The target was a DUF2691 domain-containing protein from Bacillus, with the sequence: MRRGVSFEIPNRSGCFLSDVLKPIRISDYDWLLDGCEWYIVQHERLTDEELFPGDQNVVEGEALQTRLANTSYTIFADMKAFPKNQHPEQIETYGEFIKSDCRLVVLIADSCYASIYCKDQKQIGLLYRNAKACGFGHVEYITDENDARTGMHV

The starting design was an antibody Fv: VH: EVQLVESGGDLVKPGGSLKLSCAASGFTVRKHYMSWVRQTPDKRLEWVATIRKGSSSPYYPDTVKGRFTISRDNAKNTLYLQMSSLKSEDTAMYYCTRMKYLPTGHSPRLDYWGQGTSVTVSS VL: NIMMTQSPSSLAVSAGEKVTMNCKSSQSLVQPFQGENSLAWYQQKPGQSPKLLIYWASTRASGVPDRFTGSGSGTDFTLTISSVQTEDLAVYYCHQNIIGTPSTFGGGTKLEIK

Predicted structure:
């Protein structure tokens, strides 16, 4: 059974989160953010402005989508998509992910390593093909047999 | 107002274990890098452990790797340092610190320190 | 690991005098992306915990008096107190926290007021 997709994004500024999530209707969800380190880039320089500033842990999908259009540098991302009008709660394990209302988990570590977990098998296929079309490195399915991840966080 | 209050320091024998606590107020521990720094009797400062915001992968110097574990309880807004296989060279005042990390310059700094808790490892 | 060496280990001056103390690293602390130096100074008064004084080699932390000046770049750094006050009695530590290496402190410079 496929759990999601893993791949490597370039270690540079860009709009890679927007590119990665192109098959997903970001605005359809509320998003739980945690431990993100992502910063606006202006004139090829990293700024101190966070890609999504503020202390809020839960953000509307439309607001997230708008902010993702900015050129940025993402070091760590932890983004979990929930149906609107739910009470998002943090997810620690794959088992918790499966039992929860969460639809999608997006994890980026060390500026390069991306993992996307998704419950919908058709969406997993779309995310895989999109990552390939973007030219990302080492695009692979995450499966029940090959998943070595112990926690749903970065 | 930011406050960090350490507790749990004690006198222990070599090979023993101890768990230090750091109660935080005025900010959310999960949203910051947090560190432990110790000061040995000769007044030298040594970094001991760091946990990043939202991270499951803390990091340590070789001198304590495998023996110490930094963790936090987000519901209690509390940072921990679990110490095991203690040695006499672990004798120190242990400080809980908050690390300010800005991308400009990538120059982290320890902007708040607690009062410290004393650990003595002696036979 | 990056070795941090402070000099002198101690000094004593009269109030109002200028004090200079040095910190040297075994390799450059210049960050490749923004060019800032990954060097901070901490002040520890007797019986107290350390307090952040200077970061990025030369930027004063909030509430730090203008008499404290950090300077230097690369491997050689200086903390200067232009007119020492009695409350400046402390041990001063430099600290590097460059990405990808364990962070390290200098051995400290103890400042005494005669």

Numbering is sequential along each chain, with H: marking heavy-chain residues, L: light-chain residues and no prefix those of the target. The site combined strand residues, including Glu37, Tyr39, Tyr73 and Phe76, with loops bearing Asp34, Leu46, Asp48 and His153. All structures and outcomes were computational predictions, and none came from an assay.

The first trial made H:R109D in CDR-H3, where the arginine had no steady target contact. Predicted affinity was higher, and the variant became the running best. The aspartate made no contact either, but H:Ser57 gained a hydrogen bond to the His153 backbone and L:Phe33 packed on Val41, while H:Pro103 lost some packing. These indirect shifts did not clearly explain the gain.

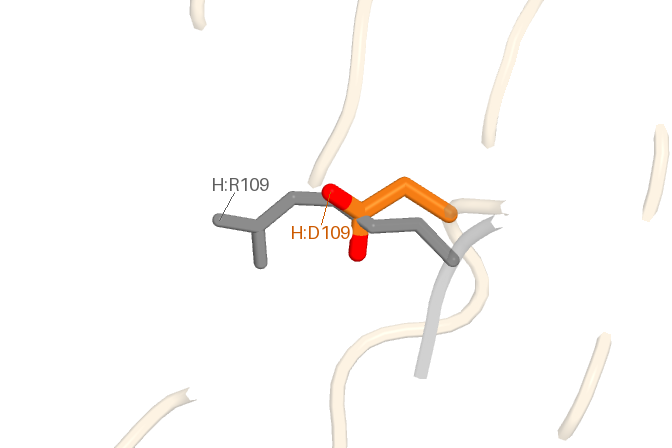
H:R109D, with no target residue close enough to draw; close-ups show old side chains in gray, new ones in orange and target residues in blue. Throughout, dashed lines are the polar contacts of just the one model drawn; the text counts only contacts that most of the models share.

The second trial paired H:R30Y with L:F33I. H:Arg30 in CDR-H1 had formed a salt bridge with Asp34, and L:Phe33 in CDR-L1 had packed against Ser13, Val41, Arg45, Leu46 and Tyr73. The predicted effect was neutral, and neither substitution was kept. The tyrosine only grazed Asp55 and Gln56, while the isoleucine covered Arg12, Ser13, Leu46 and Tyr73. A new salt bridge from H:Lys53 to Glu50 may have offset the lost one.

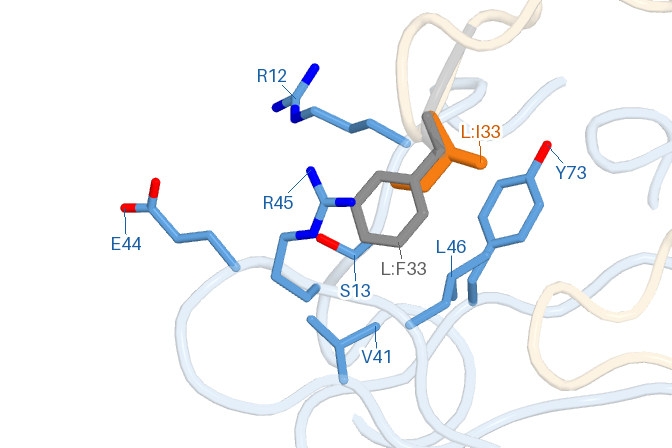
L:F33I beside Ser13, Val41, Leu46 and Tyr73.

Next came H:P103L and L:Q34N. The proline's backbone had hydrogen-bonded to Tyr39, and the glutamine had rested on Leu46. The pair was predicted to diminish binding and was dropped. Although the leucine packed on Tyr39 and Asp48, the shorter asparagine lost touch with the target, and neighbouring contacts with Leu46, Ser13 and Val41 disappeared. Looser packing over this partly hydrophobic patch was a plausible cause.

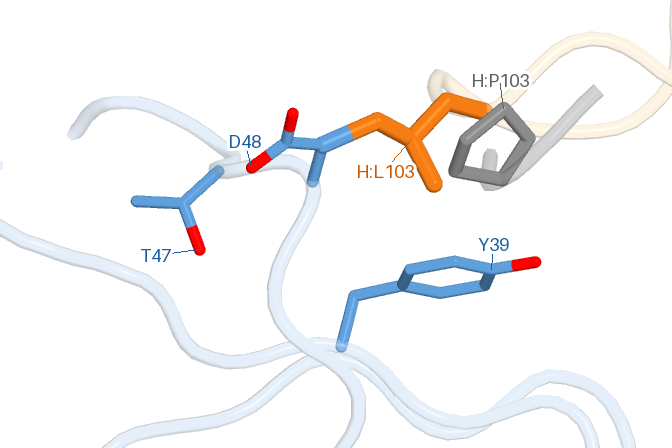
H:P103L near Tyr39, Thr47 and Asp48.

The fourth trial combined H:K31Y, H:S57I, L:F33W and L:I99Y. H:Lys31 had no steady partner, H:Ser57 had hydrogen-bonded with His153 and Val154, L:Phe33 had covered the Leu46–Tyr73 patch, and L:Ile99 had packed on Ile75 and Asp110. Predicted affinity was far lower, and the set was discarded. No reliable pose emerged. Crowding or loss of the serine hydroxyl could have been responsible, but no substitution could be singled out.

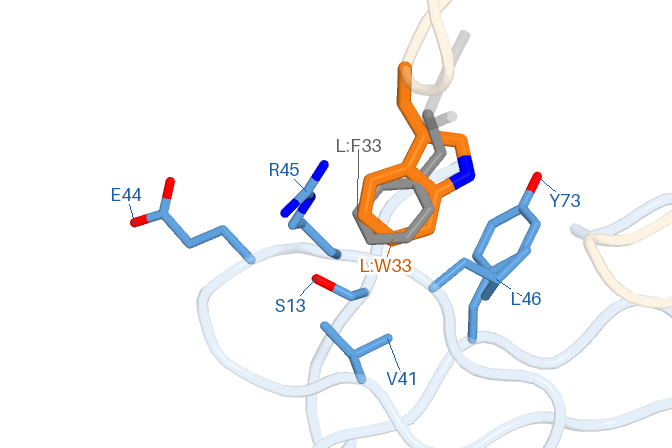
L:F33W with Ser13, Val41, Leu46 and Tyr73.

In the fifth trial, H:G105Y replaced a glycine without steady contacts, and L:Q34L replaced the glutamine lying on Leu46. The predicted effect was positive, and both entered the running best. The leucine packed on Tyr73, L:Phe33 reached Arg12, and H:Arg30 gained a salt bridge with Asp55, though the new tyrosine had no stable partner in this model. A nonpolar side chain probably suited the ring of Tyr73, but the substitutions were not tested separately.

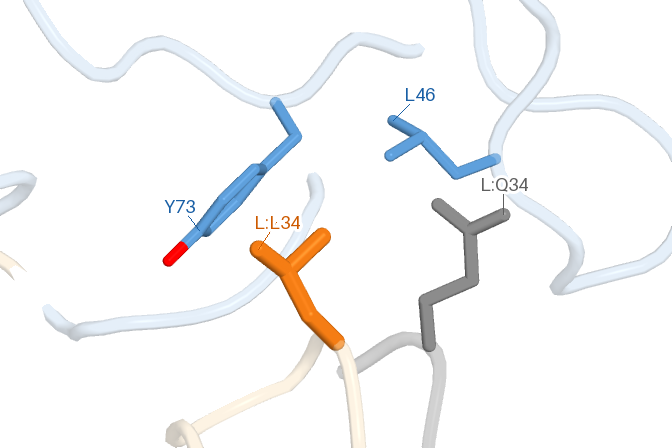
L:Q34L beside Leu46 and Tyr73.

The sixth trial introduced H:Y33T, H:P58A, H:P103G and H:H106K. H:Tyr33 had packed against and hydrogen-bonded to Glu37, and H:Pro103 now lay on Leu46; the other two had no persistent contacts. Together they were predicted to boost binding, and all were carried forward. Of the new residues only H:Lys106 engaged the target, through a salt bridge with Asp48, while H:Arg52 gained packing on Val154 and H:Lys53 on Gly35. Added positive charge may have suited this acidic surface, and the contacts of H:Tyr33 appeared dispensable.

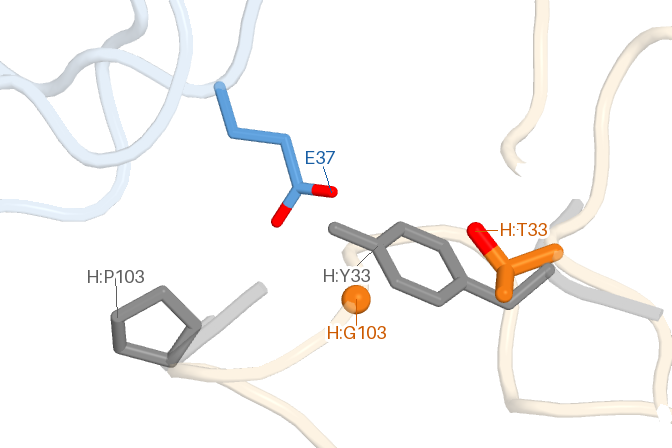
H:P103G and H:Y33T, shown with Glu37.

The seventh trial altered CDR-H2 with H:R52N, H:G54P, H:S57Q and H:Y59Q. H:Arg52 had formed a salt bridge with Glu37, hydrogen-bonded to the backbones of Gly35 and Val154, and packed on Phe76 and Val154. H:Ser57 had bonded to His153 and Val154, whereas H:Gly54 and H:Tyr59 only brushed the target. The predicted effect was strongly negative, so the running best stood. The complex could not be modelled with confidence, perhaps because the loop's polar network was lost or the proline distorted its backbone.

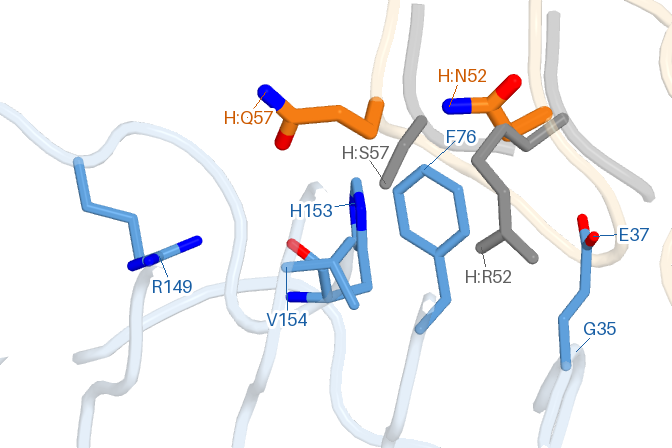
H:R52N and H:S57Q near Gly35, Glu37, Phe76, His153 and Val154.

The eighth trial combined H:R52L, at the same arginine, with L:G100H, at a CDR-L3 glycine that skimmed Asp110. This pair was predicted to diminish binding sharply and was rejected. No dependable pose was found. Leucine could supply neither the arginine's charge nor its side-chain hydrogen bonds, although the histidine might also have crowded the interface.

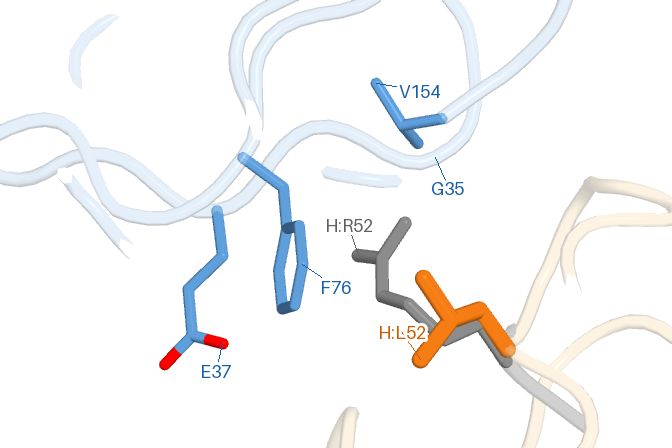
H:R52L with Gly35, Glu37, Phe76 and Val154.

The ninth trial made H:L102F alone, at a CDR-H3 leucine without steady contacts. Predicted affinity was essentially unchanged, and the leucine stayed. H:Lys31 gained packing on Asp55, but the phenylalanine found no partner, which probably explained its lack of effect.

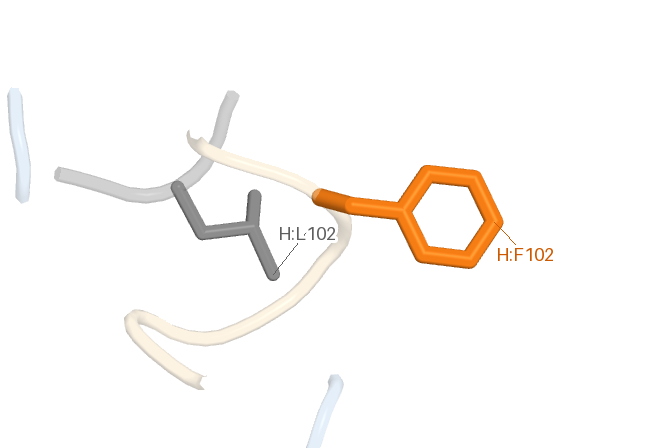
H:L102F, with no target residue close enough to draw.

The tenth trial used H:R52Y and L:G100R, replacing the arginine paired with Glu37 and the glycine beside Asp110. The predicted effect was heavily negative, and neither was retained. The pose was again uncertain. Tyrosine could not reproduce the salt bridge, and a possible charge pairing with Asp110 did not rescue the design.

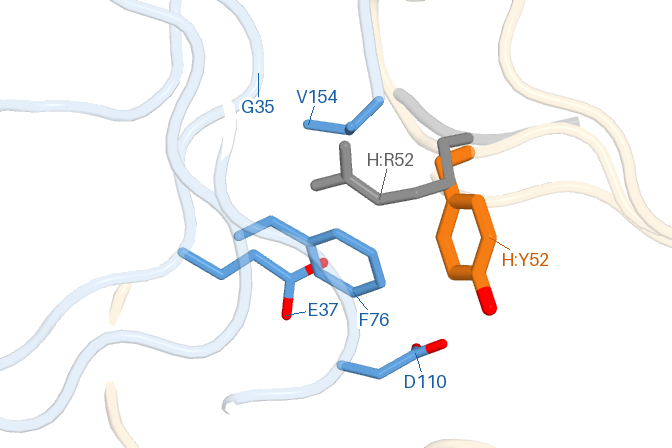
H:R52Y among Gly35, Glu37, Phe76, Asp110 and Val154.

In the eleventh trial, H:S55D replaced a serine packed on His153, and L:G100D replaced the glycine near Asp110. Predicted affinity was much lower, leaving the running best in place. Without a trustworthy pose, repulsion from Asp34, Asp78 or Asp110 could only be inferred. Since every variant at L:Gly100 had fared badly, that position might instead have lacked room for a side chain, though it was never changed alone.

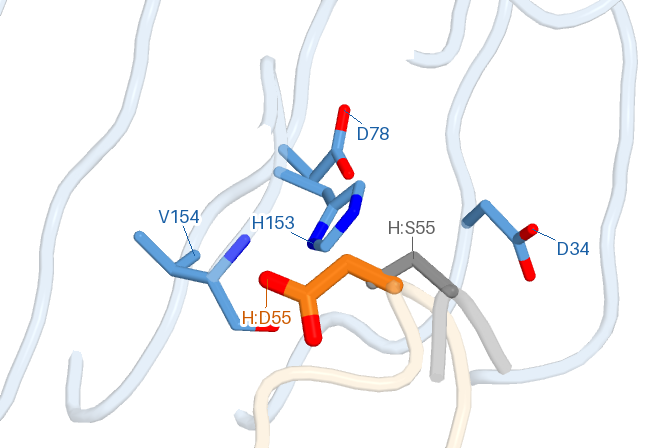
H:S55D near Asp34, Asp78, His153 and Val154.

The twelfth trial made L:Q31E and L:F33Y. The glutamine had no lasting contact, while the phenylalanine had packed on Arg12, Ser13, Leu46 and Tyr73. The pair was predicted to boost binding and joined the running best. The tyrosine preserved that packing and added a hydrogen bond to Ser13, and H:Lys53 gained bonds to the backbones of Gly35 and Cys36. The hydroxyl offered a likely explanation, although the glutamate, which made no steady contact, might have contributed indirectly.

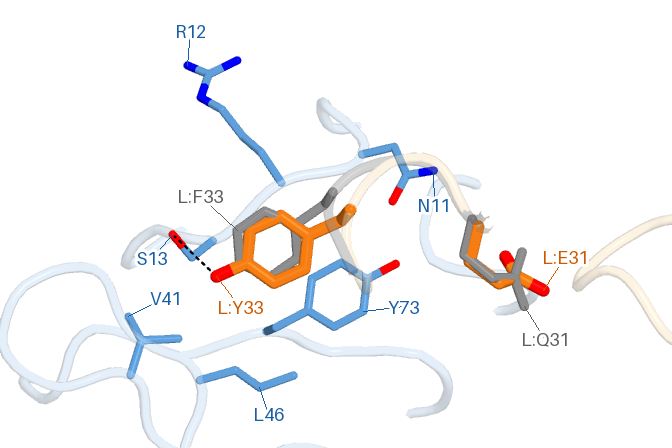
L:F33Y and L:Q31E with Arg12, Ser13, Leu46 and Tyr73.

The thirteenth trial paired H:R30N with L:Y33I. The arginine had bridged to Asp34 and packed on Gln56, and the tyrosine had made the contacts just described. The predicted effect was strongly negative, and both were dropped. The asparagine lost touch with the target, the isoleucine retained only Arg12 and Tyr73, and H:Lys53 lost its backbone bonds. Because changes at these positions had been tolerated in the second trial, the cost probably depended on the particular replacements or the surrounding design.

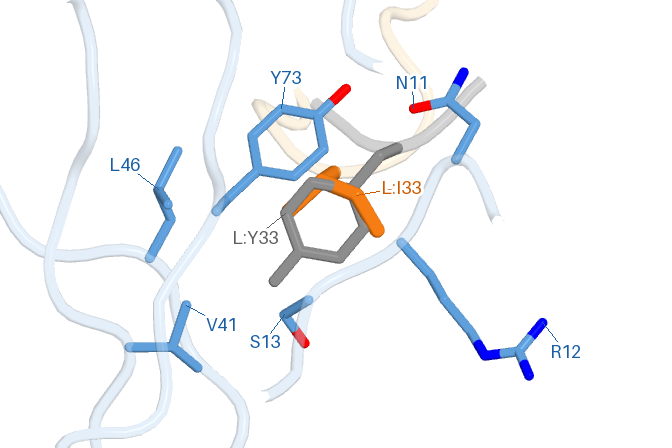
L:Y33I beside Arg12, Ser13, Leu46 and Tyr73.

The fourteenth trial combined H:R30L, at the arginine paired with Asp34, and H:G54S, at a glycine lightly touching Asp34 and Gly35. Predicted affinity was lower, and neither was adopted. The leucine made no steady contact and the serine only marginal ones. H:Lys31 gained a salt bridge with Asp55, but this apparently did not offset losing the Asp34 bridge, the backbone bonds made by H:Lys53 and the packing of H:Ser55 on His153.

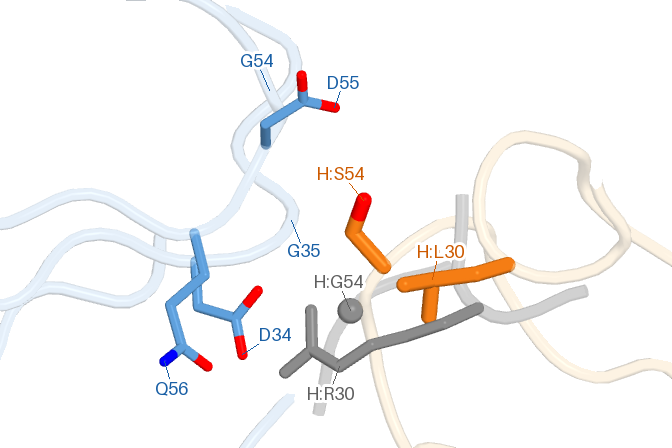
H:G54S and H:R30L near Asp34, Gly35, Asp55 and Gln56.

The best design overall came from the twelfth trial and had far higher predicted affinity than the start: VH: EVQLVESGGDLVKPGGSLKLSCAASGFTVRKHTMSWVRQTPDKRLEWVATIRKGSSSAYYPDTVKGRFTISRDNAKNTLYLQMSSLKSEDTAMYYCTRMKYLGTYKSPDLDYWGQGTSVTVSS VL: NIMMTQSPSSLAVSAGEKVTMNCKSSQSLVEPYLGENSLAWYQQKPGQSPKLLIYWASTRASGVPDRFTGSGSGTDFTLTISSVQTEDLAVYYCHQNIIGTPSTFGGGTKLEIK

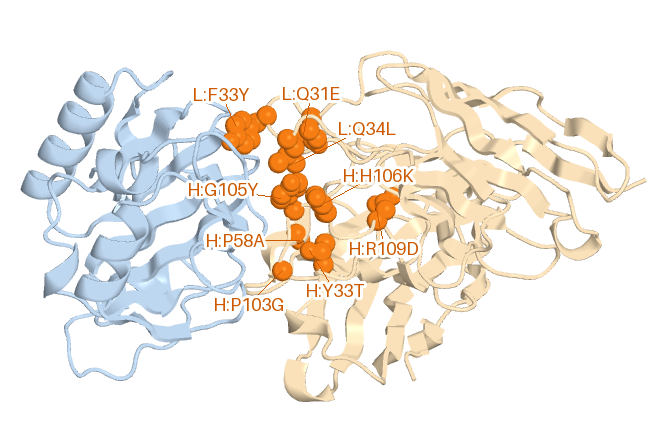
The final complex, with the target in pale blue, the binder in pale orange and side chains that differ from the start as orange spheres.

Taken together, the predictions favored positive and hydrogen-bonding side chains against the target's acidic residues and exposed backbone. In the confidently modelled final interface, H:Arg52 paired with Glu37, H:Arg30 with Asp34, and H:Lys53 bonded to Gly35 and Cys36. Small hydroxyl residues suited H:55, H:57 and H:104, which bonded to Asp78, the His153–Val154 terminus and Asp48, respectively. Aromatic and aliphatic side chains supplied much of the packing: H:Tyr101 on Glu37 and Glu50, H:Tyr105 on Tyr39 and Leu46, L:Tyr33 across Ser13, Leu46 and Tyr73, L:Leu34 on Tyr73, and L:Ile99 on Ile75. Although these changes were tested only in combinations, the predictions argued against replacing H:Arg52 or H:Ser57, enlarging L:Gly100, putting asparagine or leucine at H:30, and placing carboxylates beside the target's aspartates.